# Nanobody designs against a Ruminococcus RNA-binding protein

Target, an RNA-binding protein from Ruminococcus sp. (possibly one domain of it): MKTAVNVSKGLIVRATAGRESGRLFVITETENQYCMIADGKSRKLSSPKRKNPRHLQFTEKCVDLNNMTDRKLKKILSQYSEELT

Starting nanobody, numbered sequentially along the chain: QVQLQESGGGLVQAGGSLRLSCAASGSDSGFNQAGWYRQAPGKQRELVAVIVRERTRYADSVKGRFTISRDNAKNTVYLQMDSLRPEDTAVYYCNALFVDDRIIRYWGQGTQVTVSS

The predicted pose of the binder on its target:
């Protein structure tokens, strides 16, 4: 088991605060303690949102973003299941 | 560099309790998120509980029996496990995520929990 792992592009995250609380996104980019996130829906891949990482739950599931489209991303996220309540 | 050390595992009879600890060393900043995962032999690792800032979430299989908490002064996360069942037998791993100039996830080495019937 790896003891330290950088957070990378494609990681699925869940918003934990604000109007988007509970919704799922993927990280498209990390910059200076901020994450850019997209869901292919309200936050398209071409227009991701800047989000404070302290307002995200980071999962361990990564999505391959090569050749990704908004339509595919929306479908992938809608099928993701996190068995927590 | 951050290191996570789990402790508190062991052998316990069904219906008993254990408290796991996961202490983080090597960082002055607190973790953004911490969680407990478990892996039984021949099974995939599963997320048991997560704490993000002050919010907690649990797997259905442990809800009402397990409680995750944190002590920010000690940079430590806990898992209180009550009403233990044989199916809770697994290696338990803690995981913590730190936000600094990078976002890095750290894993502990794991602690064995064995629940006998």

All structures and binding outcomes here are computed predictions, not experimental measurements.

## Design 1: Val52 to Ile

Val52, in the binder's CDR2, rests against target Thr16 and Gln57. The Ile52 form is predicted to grip the target less tightly than the starting design, which remains the current lead. Isoleucine keeps the Gln57 contact but loses Thr16, suggesting that the extra carbon fits poorly between them.

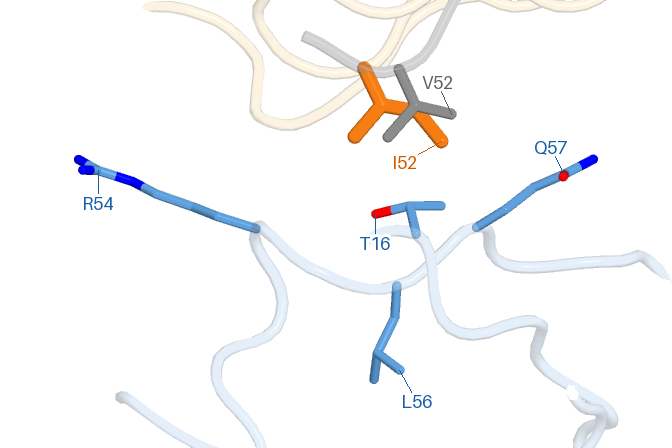
Val52 to Ile near target Thr16 and Gln57, with the old side chain gray, the new one orange and target residues blue. The close-ups each come from a single predicted structure, whose polar contacts are dashed; the text goes by what most predictions agree on, which may be fewer bonds.

## Design 2: Ala59 to Tyr

Binder Ala59, in CDR2, only grazes target Glu83 and Leu84. Should tyrosine be adopted, the target is expected to be held about equally tightly, so the current lead stands. The ring lies against Glu83, but added contact with this loop near the target's C-terminus seems to be worth little.

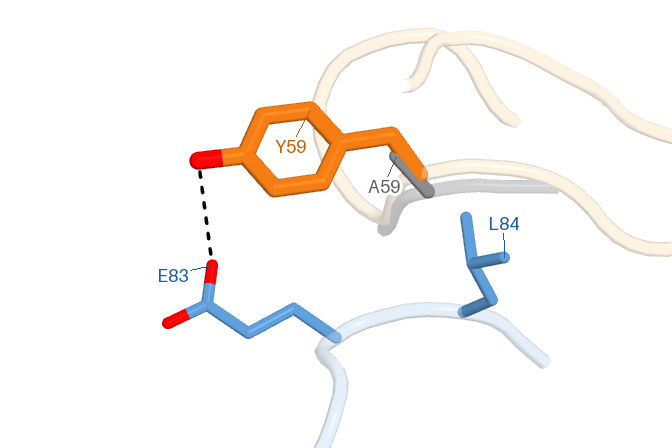
Ala59 to Tyr beside target Glu83 and Leu84.

## Design 3: Arg53 to Tyr, Thr56 to Ala, Asp100 to Asn, Ile103 to Thr

In CDR2, Arg53 hydrogen-bonds to target His55 and Thr56 brushes target Thr85. In CDR3, the Asp100 backbone bonds to target Gln33, while Ile103 pairs backbones with target Val7 and nestles against Val7, Pro53 and Phe58.

With these substitutions, predicted affinity falls sharply, and none is kept. The model cannot place the binder with confidence. Putting polar threonine in the hydrophobic site of Ile103 is a plausible cause, but it is not tested alone.

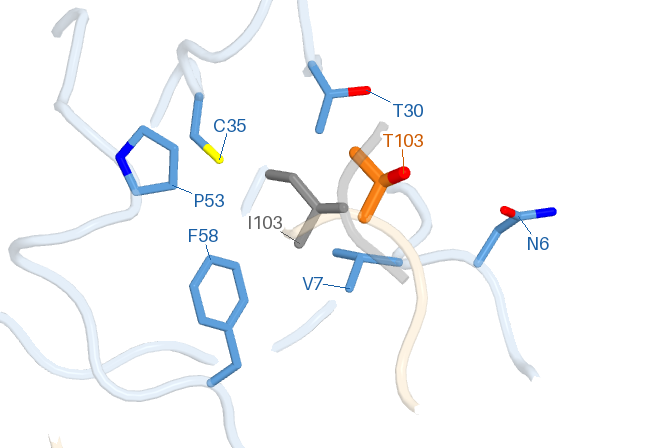
Ile103 to Thr, laid onto the earlier design's pose, near target Val7, Pro53 and Phe58.

## Design 4: Arg105 to Met

Arg105, in CDR3, pairs its backbone with target Val5 and also hydrogen-bonds to the backbone of target Phe58 and Thr59. When methionine is introduced, predicted binding improves, and this design becomes the current lead.

Only the Val5 pairing survives, and binder Arg57 loses its salt bridge to target Glu82, so the contacts do not explain the gain. An uncharged, flexible chain may suit the nonpolar surroundings of Val5 and Phe58 better than arginine does.

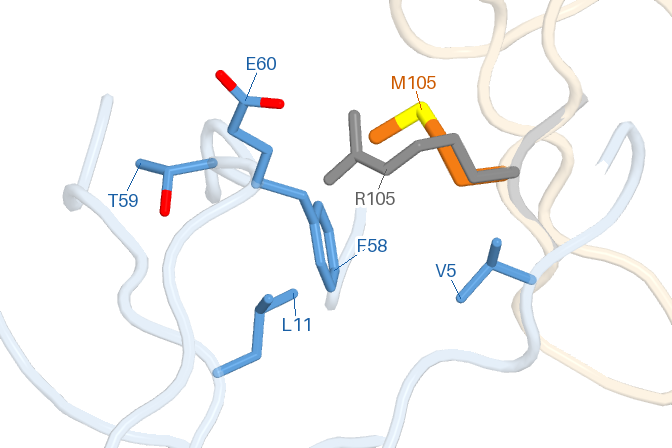
Arg105 to Met among target Val5, Leu11, Phe58 and Thr59.

## Design 5: Ile104 to Thr

Ile104, in CDR3, lightly touches the target strand at Ala4, Val5 and Asn6. On this prediction, threonine would make binding no different, and the current lead keeps isoleucine. The new hydroxyl bonds to Asn6, perhaps only replacing bonds that both groups would otherwise make with water.

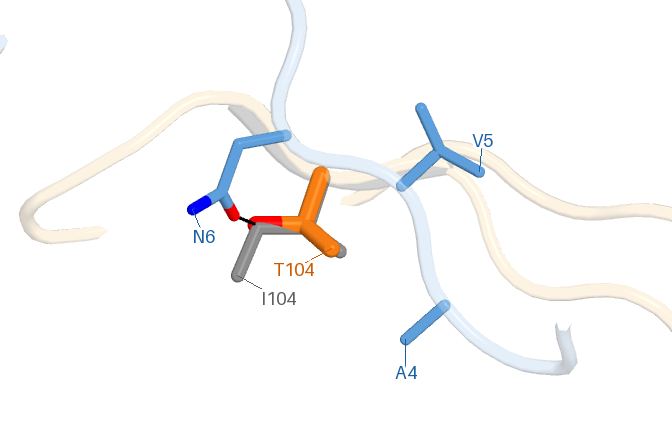
Ile104 to Thr alongside target Ala4, Val5 and Asn6.

## Design 6: Arg53 to Lys, Ala59 to Ile, Asp100 to Ala, Ile104 to Val

In the current lead, binder residues Arg53, Ala59 and Ile104 make only glancing contacts, with target Arg54 and His55, Glu83 and Leu84, and Ala4 to Asn6, respectively. Binder Asp100 bonds through its backbone to target Gln33.

This form is predicted to grip the target about as tightly, and it is not carried forward. Ala100 keeps the backbone bond, which needs no particular side chain, and the other three remain marginal. These positions appear fairly tolerant.

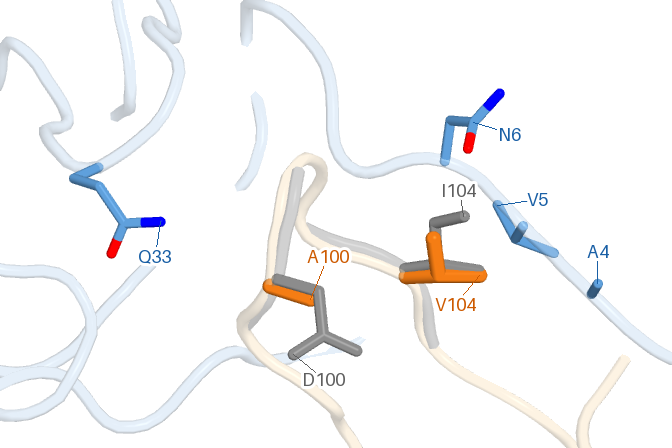
Ile104 to Val and Asp100 to Ala, with target Ala4, Val5, Asn6 and Gln33.

## Design 7: Arg55 to Leu

Arg55, in CDR2, hydrogen-bonds to the backbone of target Thr16. Should leucine be adopted, the modelled hold on the target stays about the same, so the current lead is unchanged. Leucine leans on Thr16 instead, suggesting that nonpolar contact can stand in for the bond and that positive charge is dispensable here.

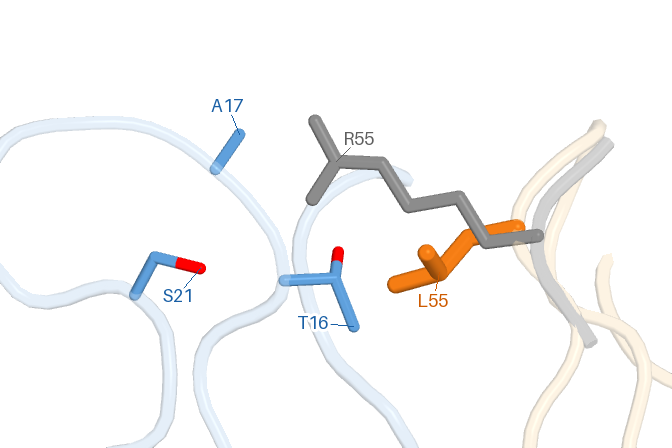
Arg55 to Leu near target Thr16, Ala17 and Ser21.

## Design 8: Ile104 to Leu

Binder Ile104 still just skims target Ala4 to Asn6. With leucine in its place, affinity will probably decrease, and the substitution is dropped.

Leucine presses against Asn6, but framework residues Tyr93 and Trp107 lose contact with target Met1, and Trp107 loses its backbone bond to target Thr3. Isoleucine, threonine and valine all branch at the beta carbon and favor an extended strand. Leucine lacks that branch, which may loosen the pairing with the target's N-terminus.

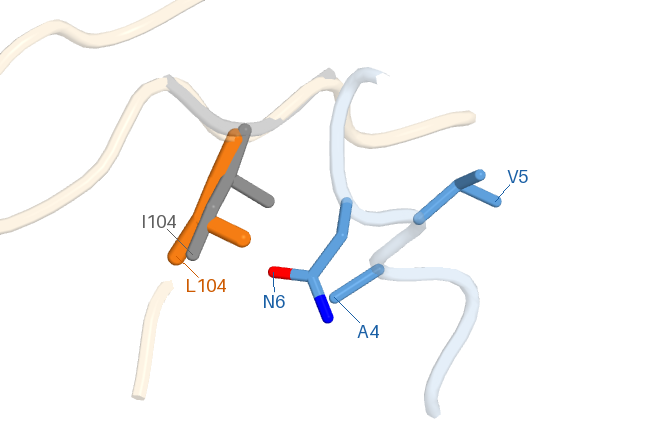
Ile104 to Leu alongside target Ala4, Val5 and Asn6.

## Design 9: Arg55 to Lys

This substitution again replaces the CDR2 arginine that bonds to the backbone of target Thr16. When lysine is introduced into the current lead, computed binding is essentially unchanged, and the lead stands. Lysine makes the same bond, so the guanidinium group seems to offer nothing special.

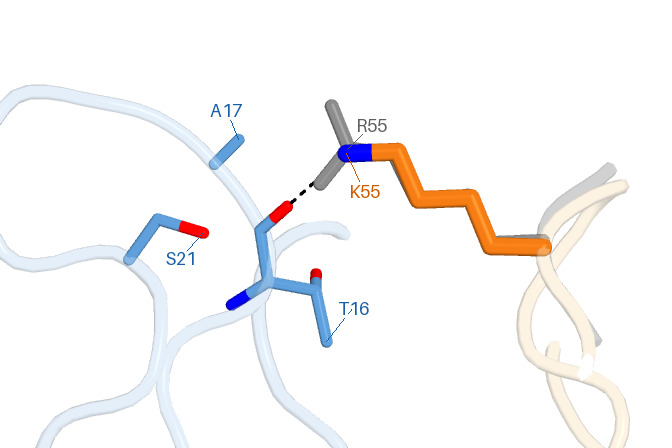
Arg55 to Lys near target Thr16, Ala17 and Ser21.

## Design 10: Gln33 to Met, Tyr58 to His, Leu97 to Val, Asp101 to Leu

Binder Gln33, in CDR1, lies against target Gln57 and Phe58 and bonds to the Phe58 backbone. Binder Tyr58, in CDR2, shares a backbone bond with target Thr85. In CDR3, Leu97 touches target Phe58, and Asp101 has no lasting contact.

On this prediction, the substitutions would make binding much weaker, and all are discarded. No reliable pose emerges. Met33 lacks glutamine's amide and Val97 has less reach than leucine, so both could disturb the hold on target Phe58, though neither is isolated.

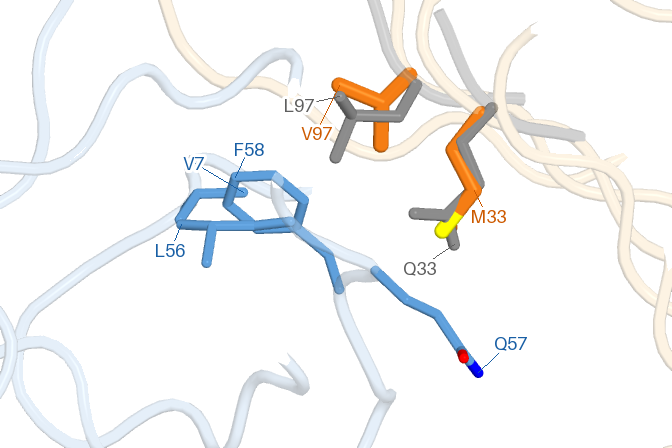
Gln33 to Met and Leu97 to Val, laid onto the earlier design's pose, near target Gln57 and Phe58.

## Design 11: Asn32 to Leu, Arg55 to Lys, Asp101 to Ser, Ile104 to Thr

Binder Asn32, in CDR1, rests on target Arg54, and binder Arg55 bonds to the target Thr16 backbone. In CDR3, Asp101 makes no steady contact and Ile104 grazes target Ala4 to Asn6. This form is predicted to grip the target more tightly, and it becomes the current lead, retaining Met105.

Leu32 spans target Pro53, Arg54 and Phe58. Lys55 keeps its bond, and Ser101 brushes target Asn32. Thr104 bonds to target Asn6, which binder Arg102 now touches too. Several contacts with target Leu84 and Thr85 disappear.

Lys55 and Thr104 were each neutral alone, so wider hydrophobic contact from Leu32 is an attractive explanation. Ser101 or the combination could equally be responsible.

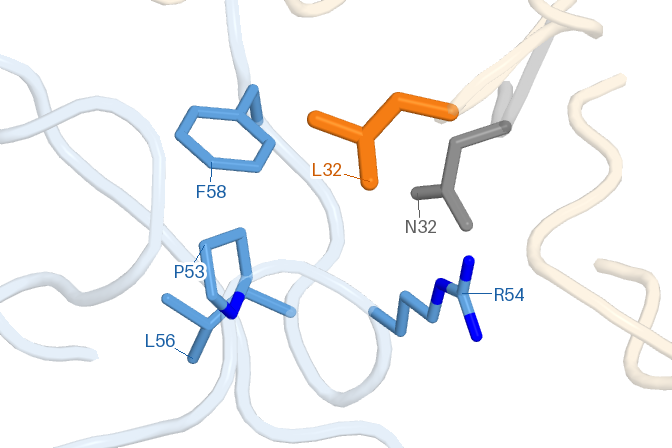
Asn32 to Leu beside target Pro53, Arg54 and Phe58.

## Design 12: Leu32 to Tyr

Binder Leu32 covers target Pro53, Arg54 and Phe58. Should tyrosine be adopted, the target is expected to be held far more weakly, so leucine stays.

Tyrosine bonds to the backbone of target Arg54 and Leu56 but gives up Pro53, and binder Arg102 leaves target Asn6. The contacts with target Leu84 and Thr85 return. The large, polar-tipped ring probably shifts the binder's seating at a cost the new bonds cannot repay.

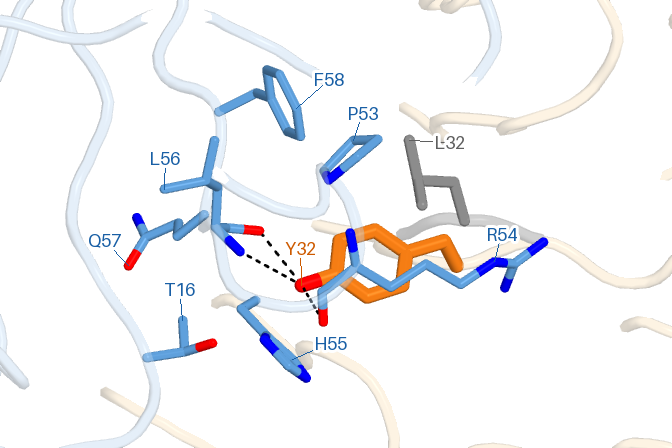
Leu32 to Tyr among target Pro53, Arg54, Leu56 and Phe58.

## Design 13: Leu32 to Tyr, Ala59 to Ser, Ser101 to Arg, Met105 to Ile

Binder Leu32 sits against target Pro53, Arg54 and Phe58, while Ala59 and Ser101 graze target Thr85 and Asn32, respectively. Met105 pairs backbones with target Val5. With all four replaced, affinity will probably drop steeply, and the current lead stands.

Tyr32 makes the same bonds as in design 12, this time losing Phe58. Ser59 and Arg101 remain peripheral, and Ile105 keeps the pairing and adds contact with target Val7. Tyr32 alone gave a large predicted loss, so it could account for this one, leaving the others' effects unknown.

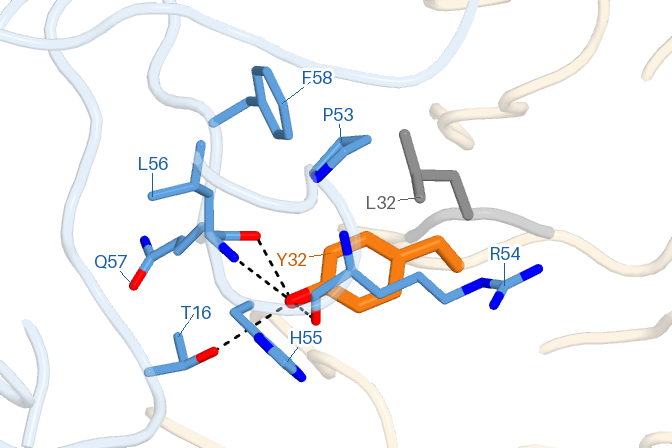
Leu32 to Tyr in this combination, with target Pro53, Arg54, Leu56 and Phe58.

## Design 14: Val50 to Thr

Val50, in CDR2, sits against target Gln57. When threonine is introduced, predicted binding is greatly weakened, and valine is retained.

Threonine only grazes target Gln57 and Leu84. Binder Leu32, Arg53 and Arg57 also lose contact with target Phe58, Arg54 and Arg14, respectively. Since the two side chains are similar in shape, the likely problem is a hydroxyl where the interface needs a methyl.

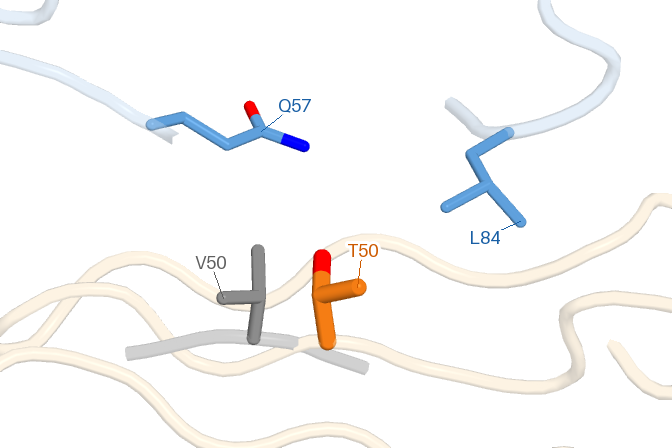
Val50 to Thr near target Gln57 and Leu84.

## Design 15: Arg57 to Trp

Binder Arg57, in CDR2, lies against target Thr85 and Arg14, despite sharing the latter's positive charge. On this prediction, tryptophan would make binding weaker, so it is not kept. It loses both contacts and merely brushes target Gln57. Arginine's long, flexible reach seems to outweigh any repulsion.

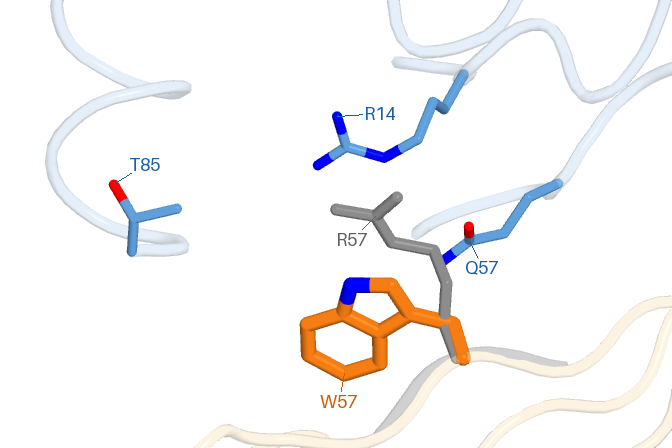
Arg57 to Trp with target Arg14, Gln57 and Thr85.

## Design 16: Lys55 to His, Arg57 to Asn, Leu97 to Met, Ile103 to Thr

In CDR2, Lys55 bonds to the target Thr16 backbone and Arg57 touches target Arg14 and Thr85. In CDR3, Leu97 meets target Phe58, and Ile103 contacts target Val7, Pro53 and Phe58.

This form is predicted to grip the target far less tightly, and the current lead stands. Its position on the target is uncertain. Thr103 also appeared in design 3, which strengthens the suspicion that this site needs a hydrophobic residue without proving it.

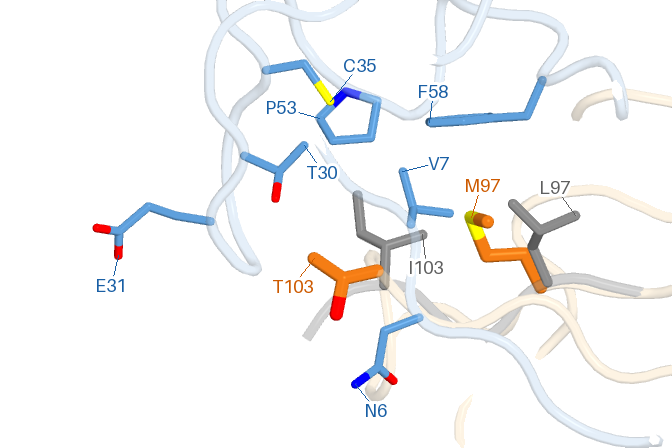
Ile103 to Thr and Leu97 to Met, laid onto the earlier design's pose, near target Val7, Pro53 and Phe58.

## The best design and what the target favors

Design 11 is the best overall, with a confidently modelled interface and far stronger predicted binding than the start. It carries Leu32, Lys55, Ser101, Thr104 and Met105.

Final sequence: QVQLQESGGGLVQAGGSLRLSCAASGSDSGFLQAGWYRQAPGKQRELVAVIVREKTRYADSVKGRFTISRDNAKNTVYLQMDSLRPEDTAVYYCNALFVDSRITMYWGQGTQVTVSS

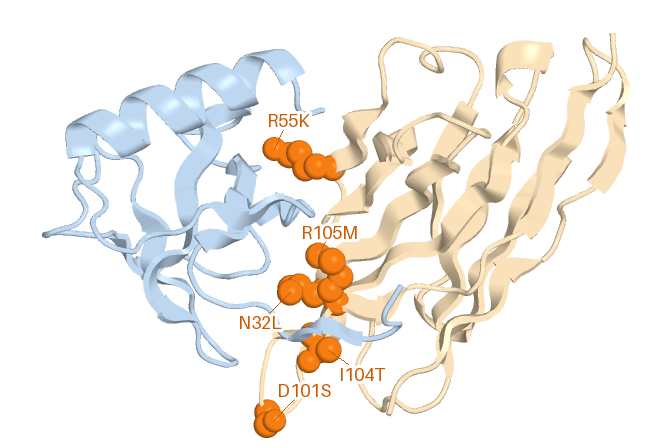
The final complex, with the target pale blue, the binder pale orange and side chains that differ from the start as orange spheres.

The predictions favor a binder that runs alongside the target's N-terminus, with backbone bonds from binder residues 103, 105 and 107 to target Val7, Val5 and Thr3. Along this stretch, they prefer methionine to arginine at 105 and a beta-branched residue to leucine at 104.

They also favor covering the target's Pro53 and Phe58 patch with aliphatic side chains, here Leu32, Leu97 and Ile103, while binder Gln33 bonds to the Phe58 backbone. Support for these comes largely from combined substitutions. Near target Gln57, valine is preferred at binder positions 50 and 52, and binder Arg57 is worth keeping beside target Arg14. Binder positions 55 and 59 allow more freedom.

The substitutions to avoid are tyrosine at 32, threonine at 50, isoleucine at 52, tryptophan at 57 and probably threonine at 103. In these models, a close nonpolar fit generally counts for more than extra hydrogen bonds or contact with the target's C-terminal end.